The surface this antibody covered was made of two helices and the strand between them, on a short subunit dehydrogenase from Muricomes intestini. One helix mixed polar and greasy side chains, the strand offered exposed backbone, and the other helix was rich in charges. Everything I say about binding here rests on scoring the interfaces of predicted structures, so both structures and outcomes were computed rather than measured.

Here is the target sequence, which may be one domain of the protein: MKTMLIAGAGKGLGLSLAKAFGKEGFQIALIARNEEKLQSMVKELQDQGIEASYYPADLTKKEAVENAVADIKEKYGSIDVLELSPVPTTAPPRHSGECYGGKCYGAL

And here is the starting antibody Fv: VH: EVQLQESGPSLVKPSQTLSLTCSVTGDSITSNYASWIRKFPGNKLEYMGYINYSGFTYYHPSLKSRISITRDTSKNQHYLQLSSVTTEDTATYYCANRHLQYWGEGTLVTVSA VL: DIVLTQSPATLSVTPGDSVSLSCRASQSVGIDIHWYQQKSHESPRLLIKYISKSVSGIPSRFSGSGSGTDFTLSINSVETEDFGMYFCQQSQYSPSTFGGGTKLEIK

Predicted structure:
């Protein structure tokens, strides 16, 4: 079974993507700061028969993200799809391997 | 191998604050949840709460007004404080890691005048 | 909070019997059901994680199954060292919760 990680998940686009991939048989892992929102999102996914879990973490801290990823791998084995929900900004949408404002984002 | 050990007083008077320490060896607490669980007389287990690797805490709703879970990463220790204790807080207290694979030995705390 | 109801409260068996212990959740908890054994004067011991995943050092006679809200710990051919308390736990929602336990005792 494949696993999708959504970092910065919210009830808008993040939840919609989680439902779409979950209906395709993906396990869903959600990382964000707000535990109450995360619990609500996971419950909604579970009510639709989708396997999902949440991981409260400060996404601005590399170590916190690494620990959350380690927890996801312990439970689900692997991460096959990564989605980074953008912070509400004027920044352009992310592309894999893309440079943004002169800075390249190769690791994510 | 990861080892956990609880320490603190075995007897606490009502209305005082129960303070326990969990000392961790064989792993760093910065990469783990730090969980506290208690077992009442009669074999009832209660998950009291945790502090995760981001420092976010969650507490059992019945304890929310009285509980604090903290850590000191330089000492590789985490702590439980439970204020305003009553005889109903008499239990064996365990600390554990994030997956509850490793548990401390437990420490019996009796709340009595 | 998620309530886990374990049944039976006590199960009396003869060594060599095969048994099943029940854990029922008040709502879906995904795959976050774990099983523990606790013998007298010992700390709980993790037997099974994530419904059915084996734990290193645990005899293969222990197995887990279930889905939705109904979960089972099975012990094939109970041995004398297996008598004690058994607890299920959910860790999907904080705080994690435990069932009331099943005592496995010699008949």
């Amino acid at each position: 079974m494949k696993t999708m990680l959504i970092a910065g998940a919210g009830k808008g686009l993040g939840l919609s993507l989680a439902k779409a991939f979950g209906k395709e048989g993906f396990q869903i892992a959600l990382i964000a700061r707000n535990e109450e929102k995360l619990q609500s999102m996971v419950k909604e996914l579970q009510d639709q028969g989708i396997e999902a879990s949440y991981y409260p973490a400060d996404l601005t801290k590399k170590e916190a993200v690494e620990n959350a990823v380690a927890d996801i791998k312990e439970k689900y084995g692997s991460i096959d799809v990564l989605e980074l929900s953008p912070v509400p900004t004027t920044a352009p949408p992310r592309h894999s391997g893309e440079c943004y404002g002169g800075k390249c984002y190769g690791a994510l | 191998e990861v080892q956990l050990q609880e320490s603190g007083p075995s007897l606490v008077k009502p209305s005082q604050t129960l303070s326990l320490t969990c000392s961790v060896t064989g792993d760093s607490i910065t990469s783990n949840y730090a969980s506290w669980i208690r077992k009442f007389p009669g074999n009832k287990l209660e998950y009291m709460g945790y502090i995760n690797y981001s420092g976010f805490t969650y507490y059992h709703p019945s304890l929310k007004s009285r509980i604090s879970i903290t850590r000191d990463t330089s000492k590789n220790q985490h702590y439980l404080q439970l204020s305003s204790v009553t005889t109903e807080d008499t239990a064996t207290y365990y600390c554990a890691n994030r997956h509850l694979q490793y548990w401390g030995e437990g420490t019996l705390v009796t709340v009595s005048a | 909070d998620i309530v886990l109801t374990q049944s039976p409260a006590t199960l009396s068996v003869t060594p060599g019997d095969s048994v099943s212990l029940s854990c029922r959740a008040s709502q879906s908890v995904g795959i976050d059901i774990h099983w523990y054994q606790q013998k007298s004067h010992e700390s709980p011991r993790l037997l099974i994680k994530y419904i059915s995943k084996s734990v290193s050092g645990i005899p293969s006679r222990f197995s887990g199954s279930g889905s939705g809200t109904d979960f089972t710990l099975s012990i094939n051919s109970v041995e004398t060292e297996d008598f004690g308390m058994y607890f299920c736990q959910q860790s999907q929602y904080s705080p994690s919760t435990f069932g009331g336990g099943t005592k496995l005792e010699i008949k």

I number residues sequentially along each chain, without an antibody numbering scheme. At the start, the heavy chain reached the target's Glu35, Pro56 and the helix from Asn67 to Glu74. The light chain lay against the target's Val42, Lys43, Glu51 and Lys75. Each candidate was made from the working design, the best one so far, and compared with it.

The first candidate had threonine in place of light Ser28, and it ranked about the same. The serine, in CDR-L1, had hydrogen-bonded to the target's Gln46, while the threonine made no lasting contact. Elsewhere, heavy Arg98 gained a hydrogen bond to the target's Asn67. The serine's bond seemed dispensable, but the edit brought no advantage and was left behind.

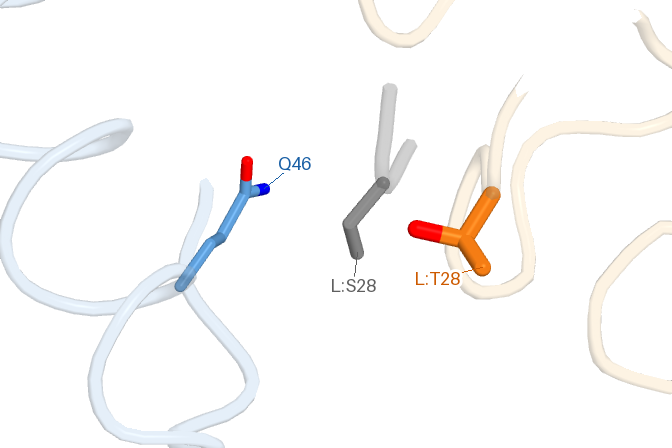
Threonine in place of light Ser28 near the target's Gln46, with the old side chain gray, the new one orange and target residues blue. The close-ups each come from a single predicted structure, whose polar contacts are dashed; the description keeps to bonds found in a majority of the models.

Next came leucine in place of heavy Phe56, together with arginine in place of light Lys53. Predicted binding was stronger. In CDR-H2, leucine kept the phenylalanine's contacts with the target's Pro56 and Ala57 and also reached Arg33. In CDR-L2, the lysine had bonded to the backbone of the target's Lys75, and arginine extended this to Glu74. Its broad, positive tip suits the carbonyls exposed near a helix end, though either edit could have supplied the gain. Both entered the working design.

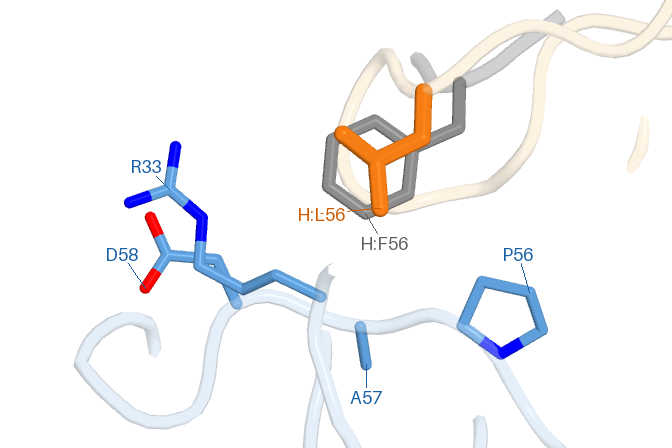
Leucine in place of heavy Phe56, with the target's Arg33, Pro56, Ala57 and Asp58.

With threonine in place of light Ile31, the candidate ranked worse. The isoleucine had rested against the target's Lys75, whereas threonine only grazed that residue and Glu51. Light Gln92 also lost its hydrogen bond to the lysine. Much of a lysine side chain is hydrocarbon, and the smaller, more polar threonine probably covered it less well. Isoleucine stayed.

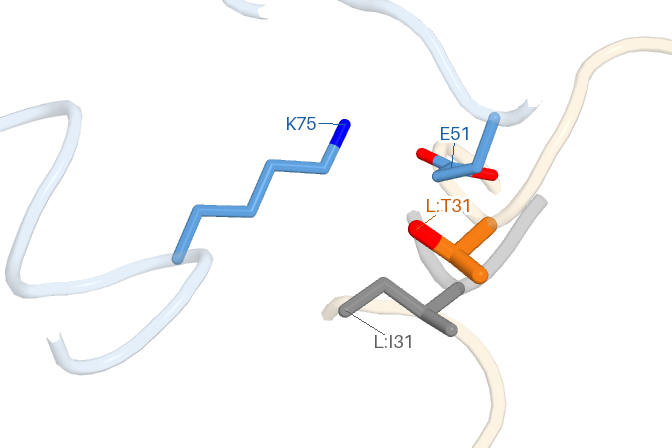
Threonine in place of light Ile31, beside the target's Glu51 and Lys75.

Phenylalanine in place of light Tyr93 left predicted binding about level. Removing the hydroxyl from this CDR-L3 ring cost a hydrogen bond to the target's Gln46, but the phenylalanine lay against Val42, Lys43 and Gln46. Packing may have made up for the polar contact. The working design was unchanged.

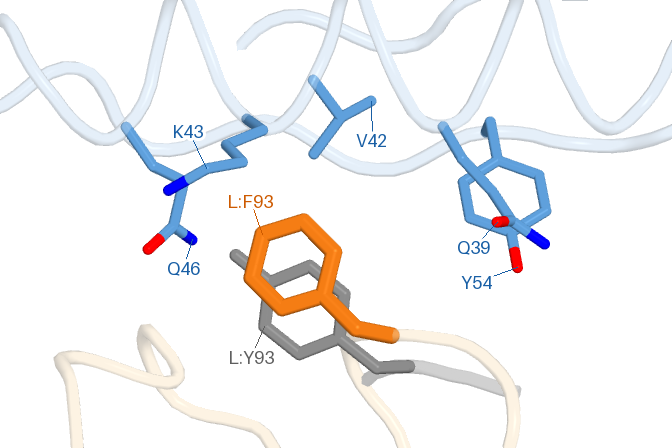
Phenylalanine in place of light Tyr93, among the target's Gln39, Val42, Lys43, Gln46 and Tyr54.

The following candidate combined leucine in place of heavy Tyr33 with tryptophan in place of heavy Tyr50, and it scored much like the working design. Tyr33 had only brushed the target's Pro56 and Asp71, while Tyr50 had hydrogen-bonded to its Glu35. Neither replacement held a contact, and heavy residues 52 to 54 lost hydrogen bonds too, although light Gln92 gained one to the target's Ser53. The contacts did not explain why these losses cost so little. Neither edit was kept.

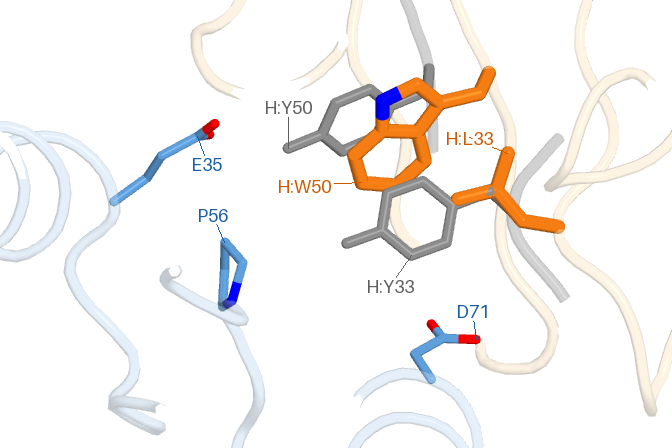
Tryptophan in place of heavy Tyr50 and leucine in place of heavy Tyr33, with the target's Glu35, Pro56 and Asp71.

For glycine in place of heavy Ser31, expected affinity was essentially unchanged. This CDR-H1 serine had been at the very edge of the target's Asn67, so there was little to lose when glycine fell out of touch. Heavy Tyr53 also let go of its hydrogen bond to the target's Asp71, with no evident penalty. The serine remained.

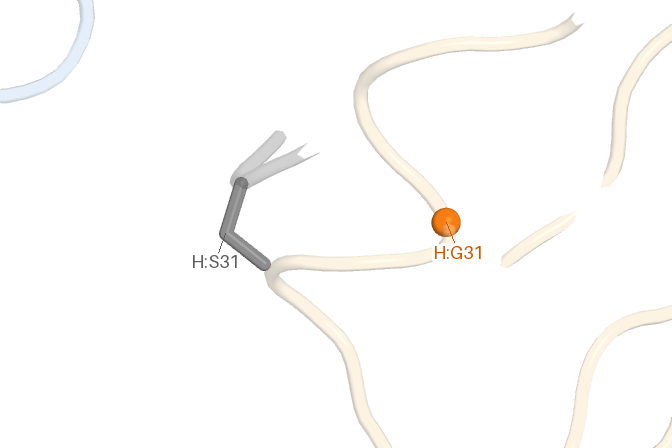
Glycine in place of heavy Ser31, with the old binder laid onto the new pose and no target residue near enough to draw.

Valine in place of heavy Asn52, paired with histidine in place of light Gln92, was expected to reduce affinity. The asparagine had bonded to the backbone of the target's Pro56, which a valine side chain cannot do, and nearby heavy Tyr50 and Tyr53 lost hydrogen bonds as well. The glutamine had linked the target's Ala52 backbone and Lys75, while histidine turned to Val42 and Gln46. Both edits gave up a hold on the target's central stretch, so I could not blame just one. Both were dropped.

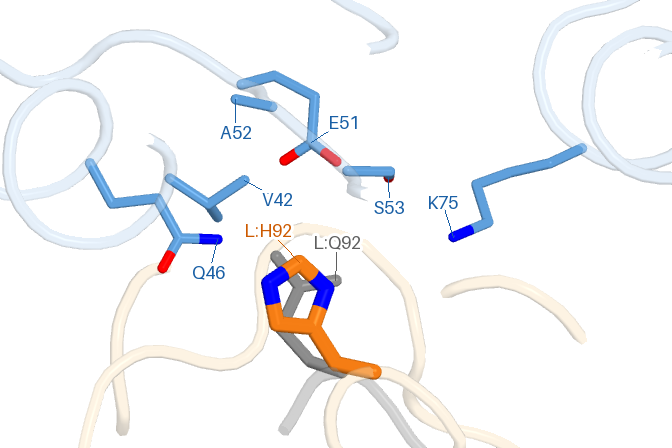
Histidine in place of light Gln92, with the target's Val42, Gln46, Glu51, Ala52, Ser53 and Lys75.

Then threonine in place of light Ile31 returned, alongside lysine in place of light Arg53. This candidate scored below the working design. Lysine reached the same backbone as arginine had, at the target's Glu74 and Lys75, but threonine again lost the close fit against Lys75. Since threonine had already done worse alone, it was the likelier cause. The working design kept isoleucine and arginine.

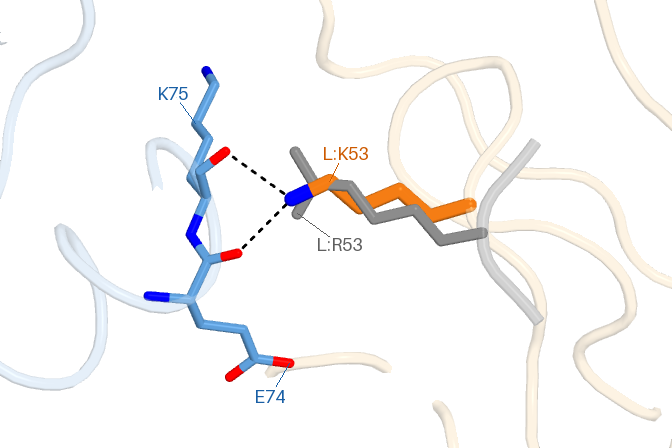
Lysine in place of light Arg53, next to the target's Glu74 and Lys75.

A candidate with methionine in place of heavy Asn52 and asparagine in place of light Tyr93 was expected to be a weaker binder. The original residues had bonded to the target's Pro56 backbone and Gln46, respectively. The new complex could not be modelled reliably, so I had no new contacts to interpret. Losing a polar anchor or an aromatic ring could each have mattered, and the pair was set aside.

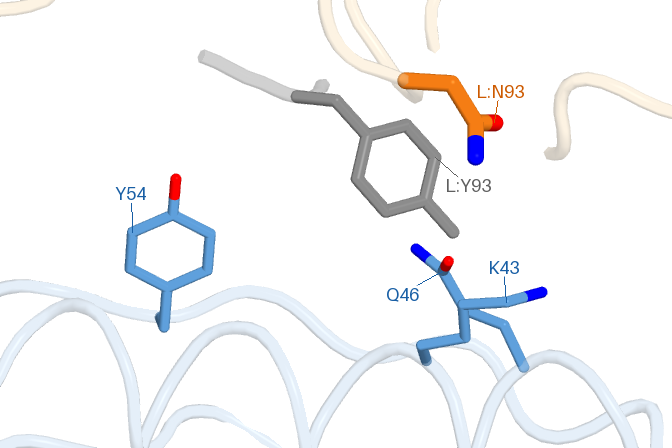
Asparagine in place of light Tyr93, with the target's Lys43, Gln46 and Tyr54.

Serine in place of heavy Tyr53 and aspartate in place of heavy Ser54 made no real difference to the ranking. The tyrosine had lain along the target's Ala64, Asn67, Ala68 and Asp71; its replacement touched Glu63 and bonded to Asn67. Position 54 traded the target's Ala57 and Asp58 backbone for Ala64, and heavy Tyr33 gained a bond to Asn67. CDR-H2 apparently had another, comparable way to sit. The edits were not carried forward.

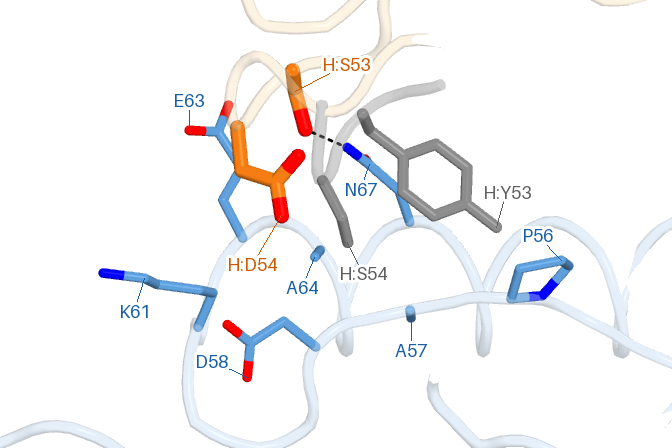
Serine in place of heavy Tyr53 and aspartate in place of heavy Ser54, with target residues including Ala57, Asp58, Glu63, Ala64 and Asn67.

Methionine in place of light Ser94 was expected to enhance affinity. The serine's hydroxyl had bonded to the target's Glu35 and Tyr54. Methionine gave that up and lay against Glu35, while its backbone still bonded to Tyr54. Exposed hydrogen bonds compete with water, so a long, flexible side chain covering more surface may have been worth more here. It joined the working design.

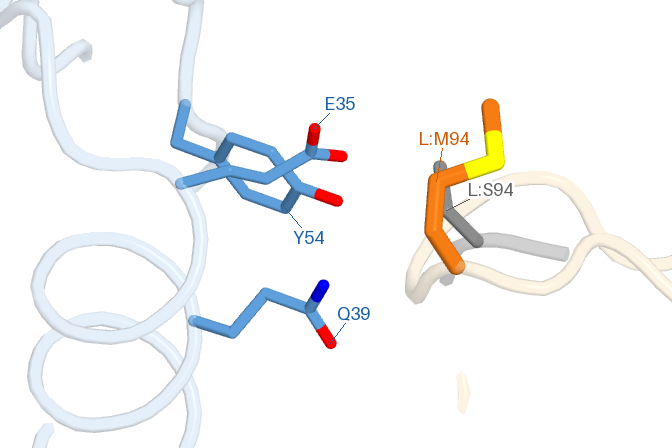
Methionine in place of light Ser94, with the target's Glu35, Gln39 and Tyr54.

When the edit was isoleucine in place of heavy Arg98, predicted binding was weaker. This CDR-H3 arginine had formed a salt bridge with the target's Asp71, and the short, uncharged isoleucine found no stable partner. Heavy His99 moved against the aspartate, but apparently did not substitute for the lost charge pair. Arginine was retained.

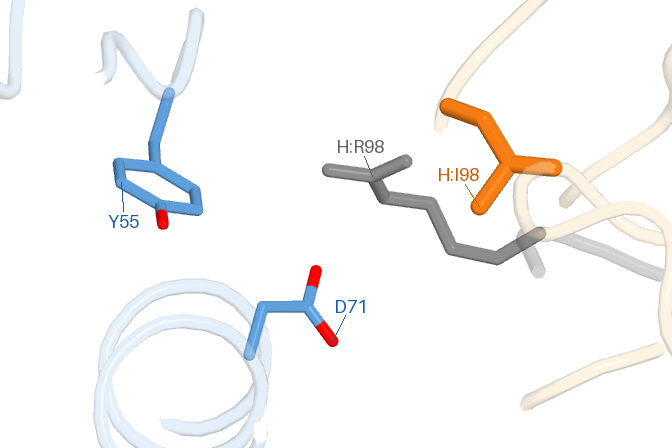
Isoleucine in place of heavy Arg98, near the target's Tyr55 and Asp71.

With arginine in place of heavy Ile29, the candidate ranked far better. The isoleucine, in CDR-H1, had scarcely reached the target's Asn67. Arginine stretched along Asn67 and Ala70 and formed salt bridges with Asp71 and Glu74, while heavy Tyr53 and His99 also closed against Asp71. Those acids sit about a turn apart on the helix, and a long, positive side chain seemed well matched to them. This became the working design.

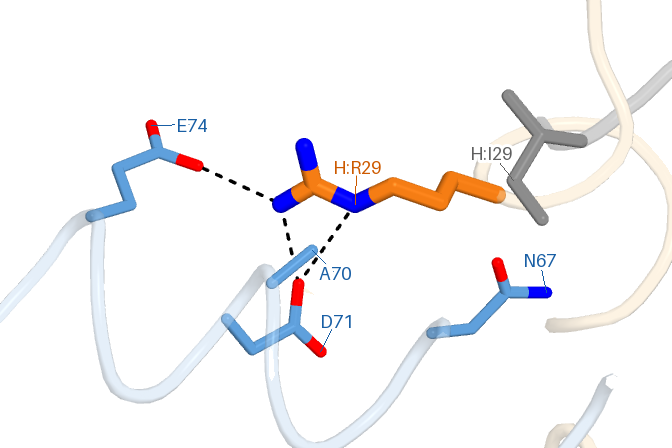
Arginine in place of heavy Ile29, with the target's Asn67, Ala70, Asp71 and Glu74.

Glycine in place of light Ser91, combined with phenylalanine in place of light Tyr93, scored above the working design. Position 91 held no contact before or after. The ring at 93 lost its hydrogen bond to the target's Gln46, but now nestled among Gln39, Val42, Lys43, Gln46 and Tyr54. Light Asp32 drew closer to the target's Lys75 and away from the like-charged Glu51, although heavy Arg29 lost its bridge to Glu74. Phenylalanine alone had been neutral earlier, so glycine may have helped the loop settle, but the background had also changed. Both edits were kept.

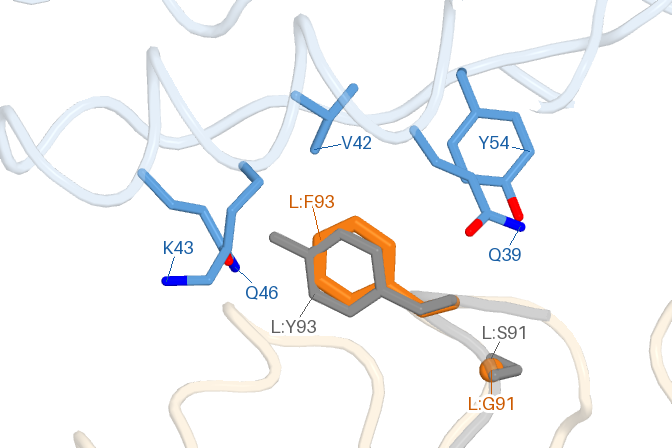
Phenylalanine in place of light Tyr93 and glycine in place of light Ser91, with the target's Gln39, Val42, Lys43, Gln46 and Tyr54.

Tryptophan in place of light Asp32 was expected to give a much weaker binder. The CDR-L1 aspartate had sat against the target's Lys75 in a salt bridge, and the bulky, neutral ring hardly met that lysine. Heavy Arg98, heavy His99 and light Phe93 also lost packing, suggesting a wider disturbance. The edit was discarded.

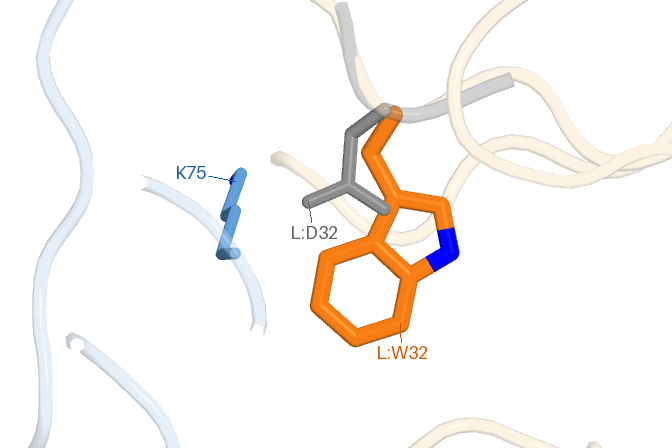
Tryptophan in place of light Asp32, beside the target's Lys75.

Isoleucine in place of light Asp32 ranked far worse too. It did stay against the target's Lys75, but the salt bridge was gone, as was the hydrogen bond from light Gln92 to that lysine. Since both replacements fared badly and one kept the packing, the missing negative charge was the likeliest shared cause. Aspartate stayed.

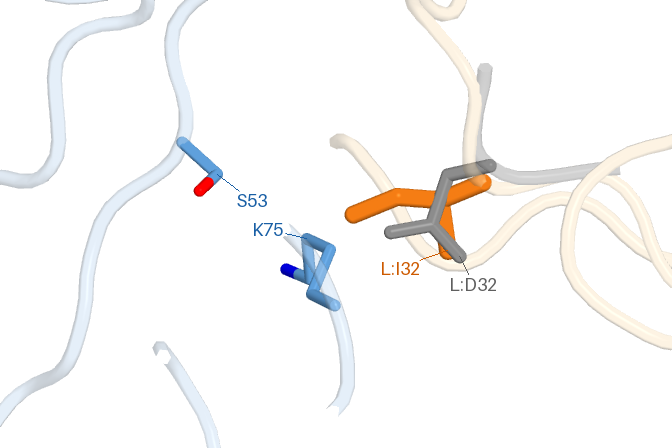
Isoleucine in place of light Asp32, with the target's Ser53 and Lys75.

The best design overall therefore carried heavy Arg29 and Leu56, with light Arg53, Gly91, Phe93 and Met94. It ranked far better than the start, and its interface was predicted with confidence.

Here is its sequence: VH: EVQLQESGPSLVKPSQTLSLTCSVTGDSRTSNYASWIRKFPGNKLEYMGYINYSGLTYYHPSLKSRISITRDTSKNQHYLQLSSVTTEDTATYYCANRHLQYWGEGTLVTVSA VL: DIVLTQSPATLSVTPGDSVSLSCRASQSVGIDIHWYQQKSHESPRLLIKYISRSVSGIPSRFSGSGSGTDFTLSINSVETEDFGMYFCQQGQFMPSTFGGGTKLEIK

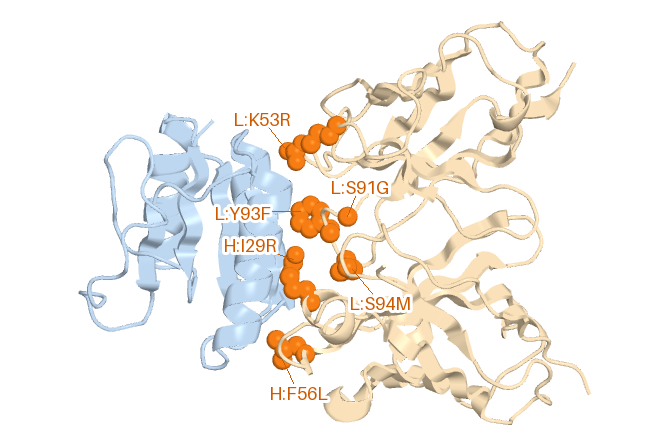
The whole final complex, with the target pale blue, the binder pale orange and side chains that differ from the start as orange spheres.

So what did this target want from a binder? Above all, the predictions favored matching the charges along one helix. That meant long, positive side chains at heavy 29 and 98 for the target's Asp71, and an acid at light 32 for its Lys75, with hydrophobic isoleucine at light 31 alongside. A basic residue at light 53 met the backbone at that helix's end.

On the other helix, the predictions favored packing, with methionine at light 94 against the target's Glu35 and phenylalanine at light 93 over its Val42 and Tyr54, accompanied by glycine at light 91. In between, the favored design kept heavy Asn52 and light Gln92 bonded to target backbone, and heavy Leu56 against the target's Pro56, though none was tested alone. Light 28 and heavy 31, 33, 50, 53 and 54 tolerated the edits tried. The things to avoid, by these predictions, were a smaller polar residue at light 31 and a hydrophobic one at heavy 98 or, most of all, at light 32.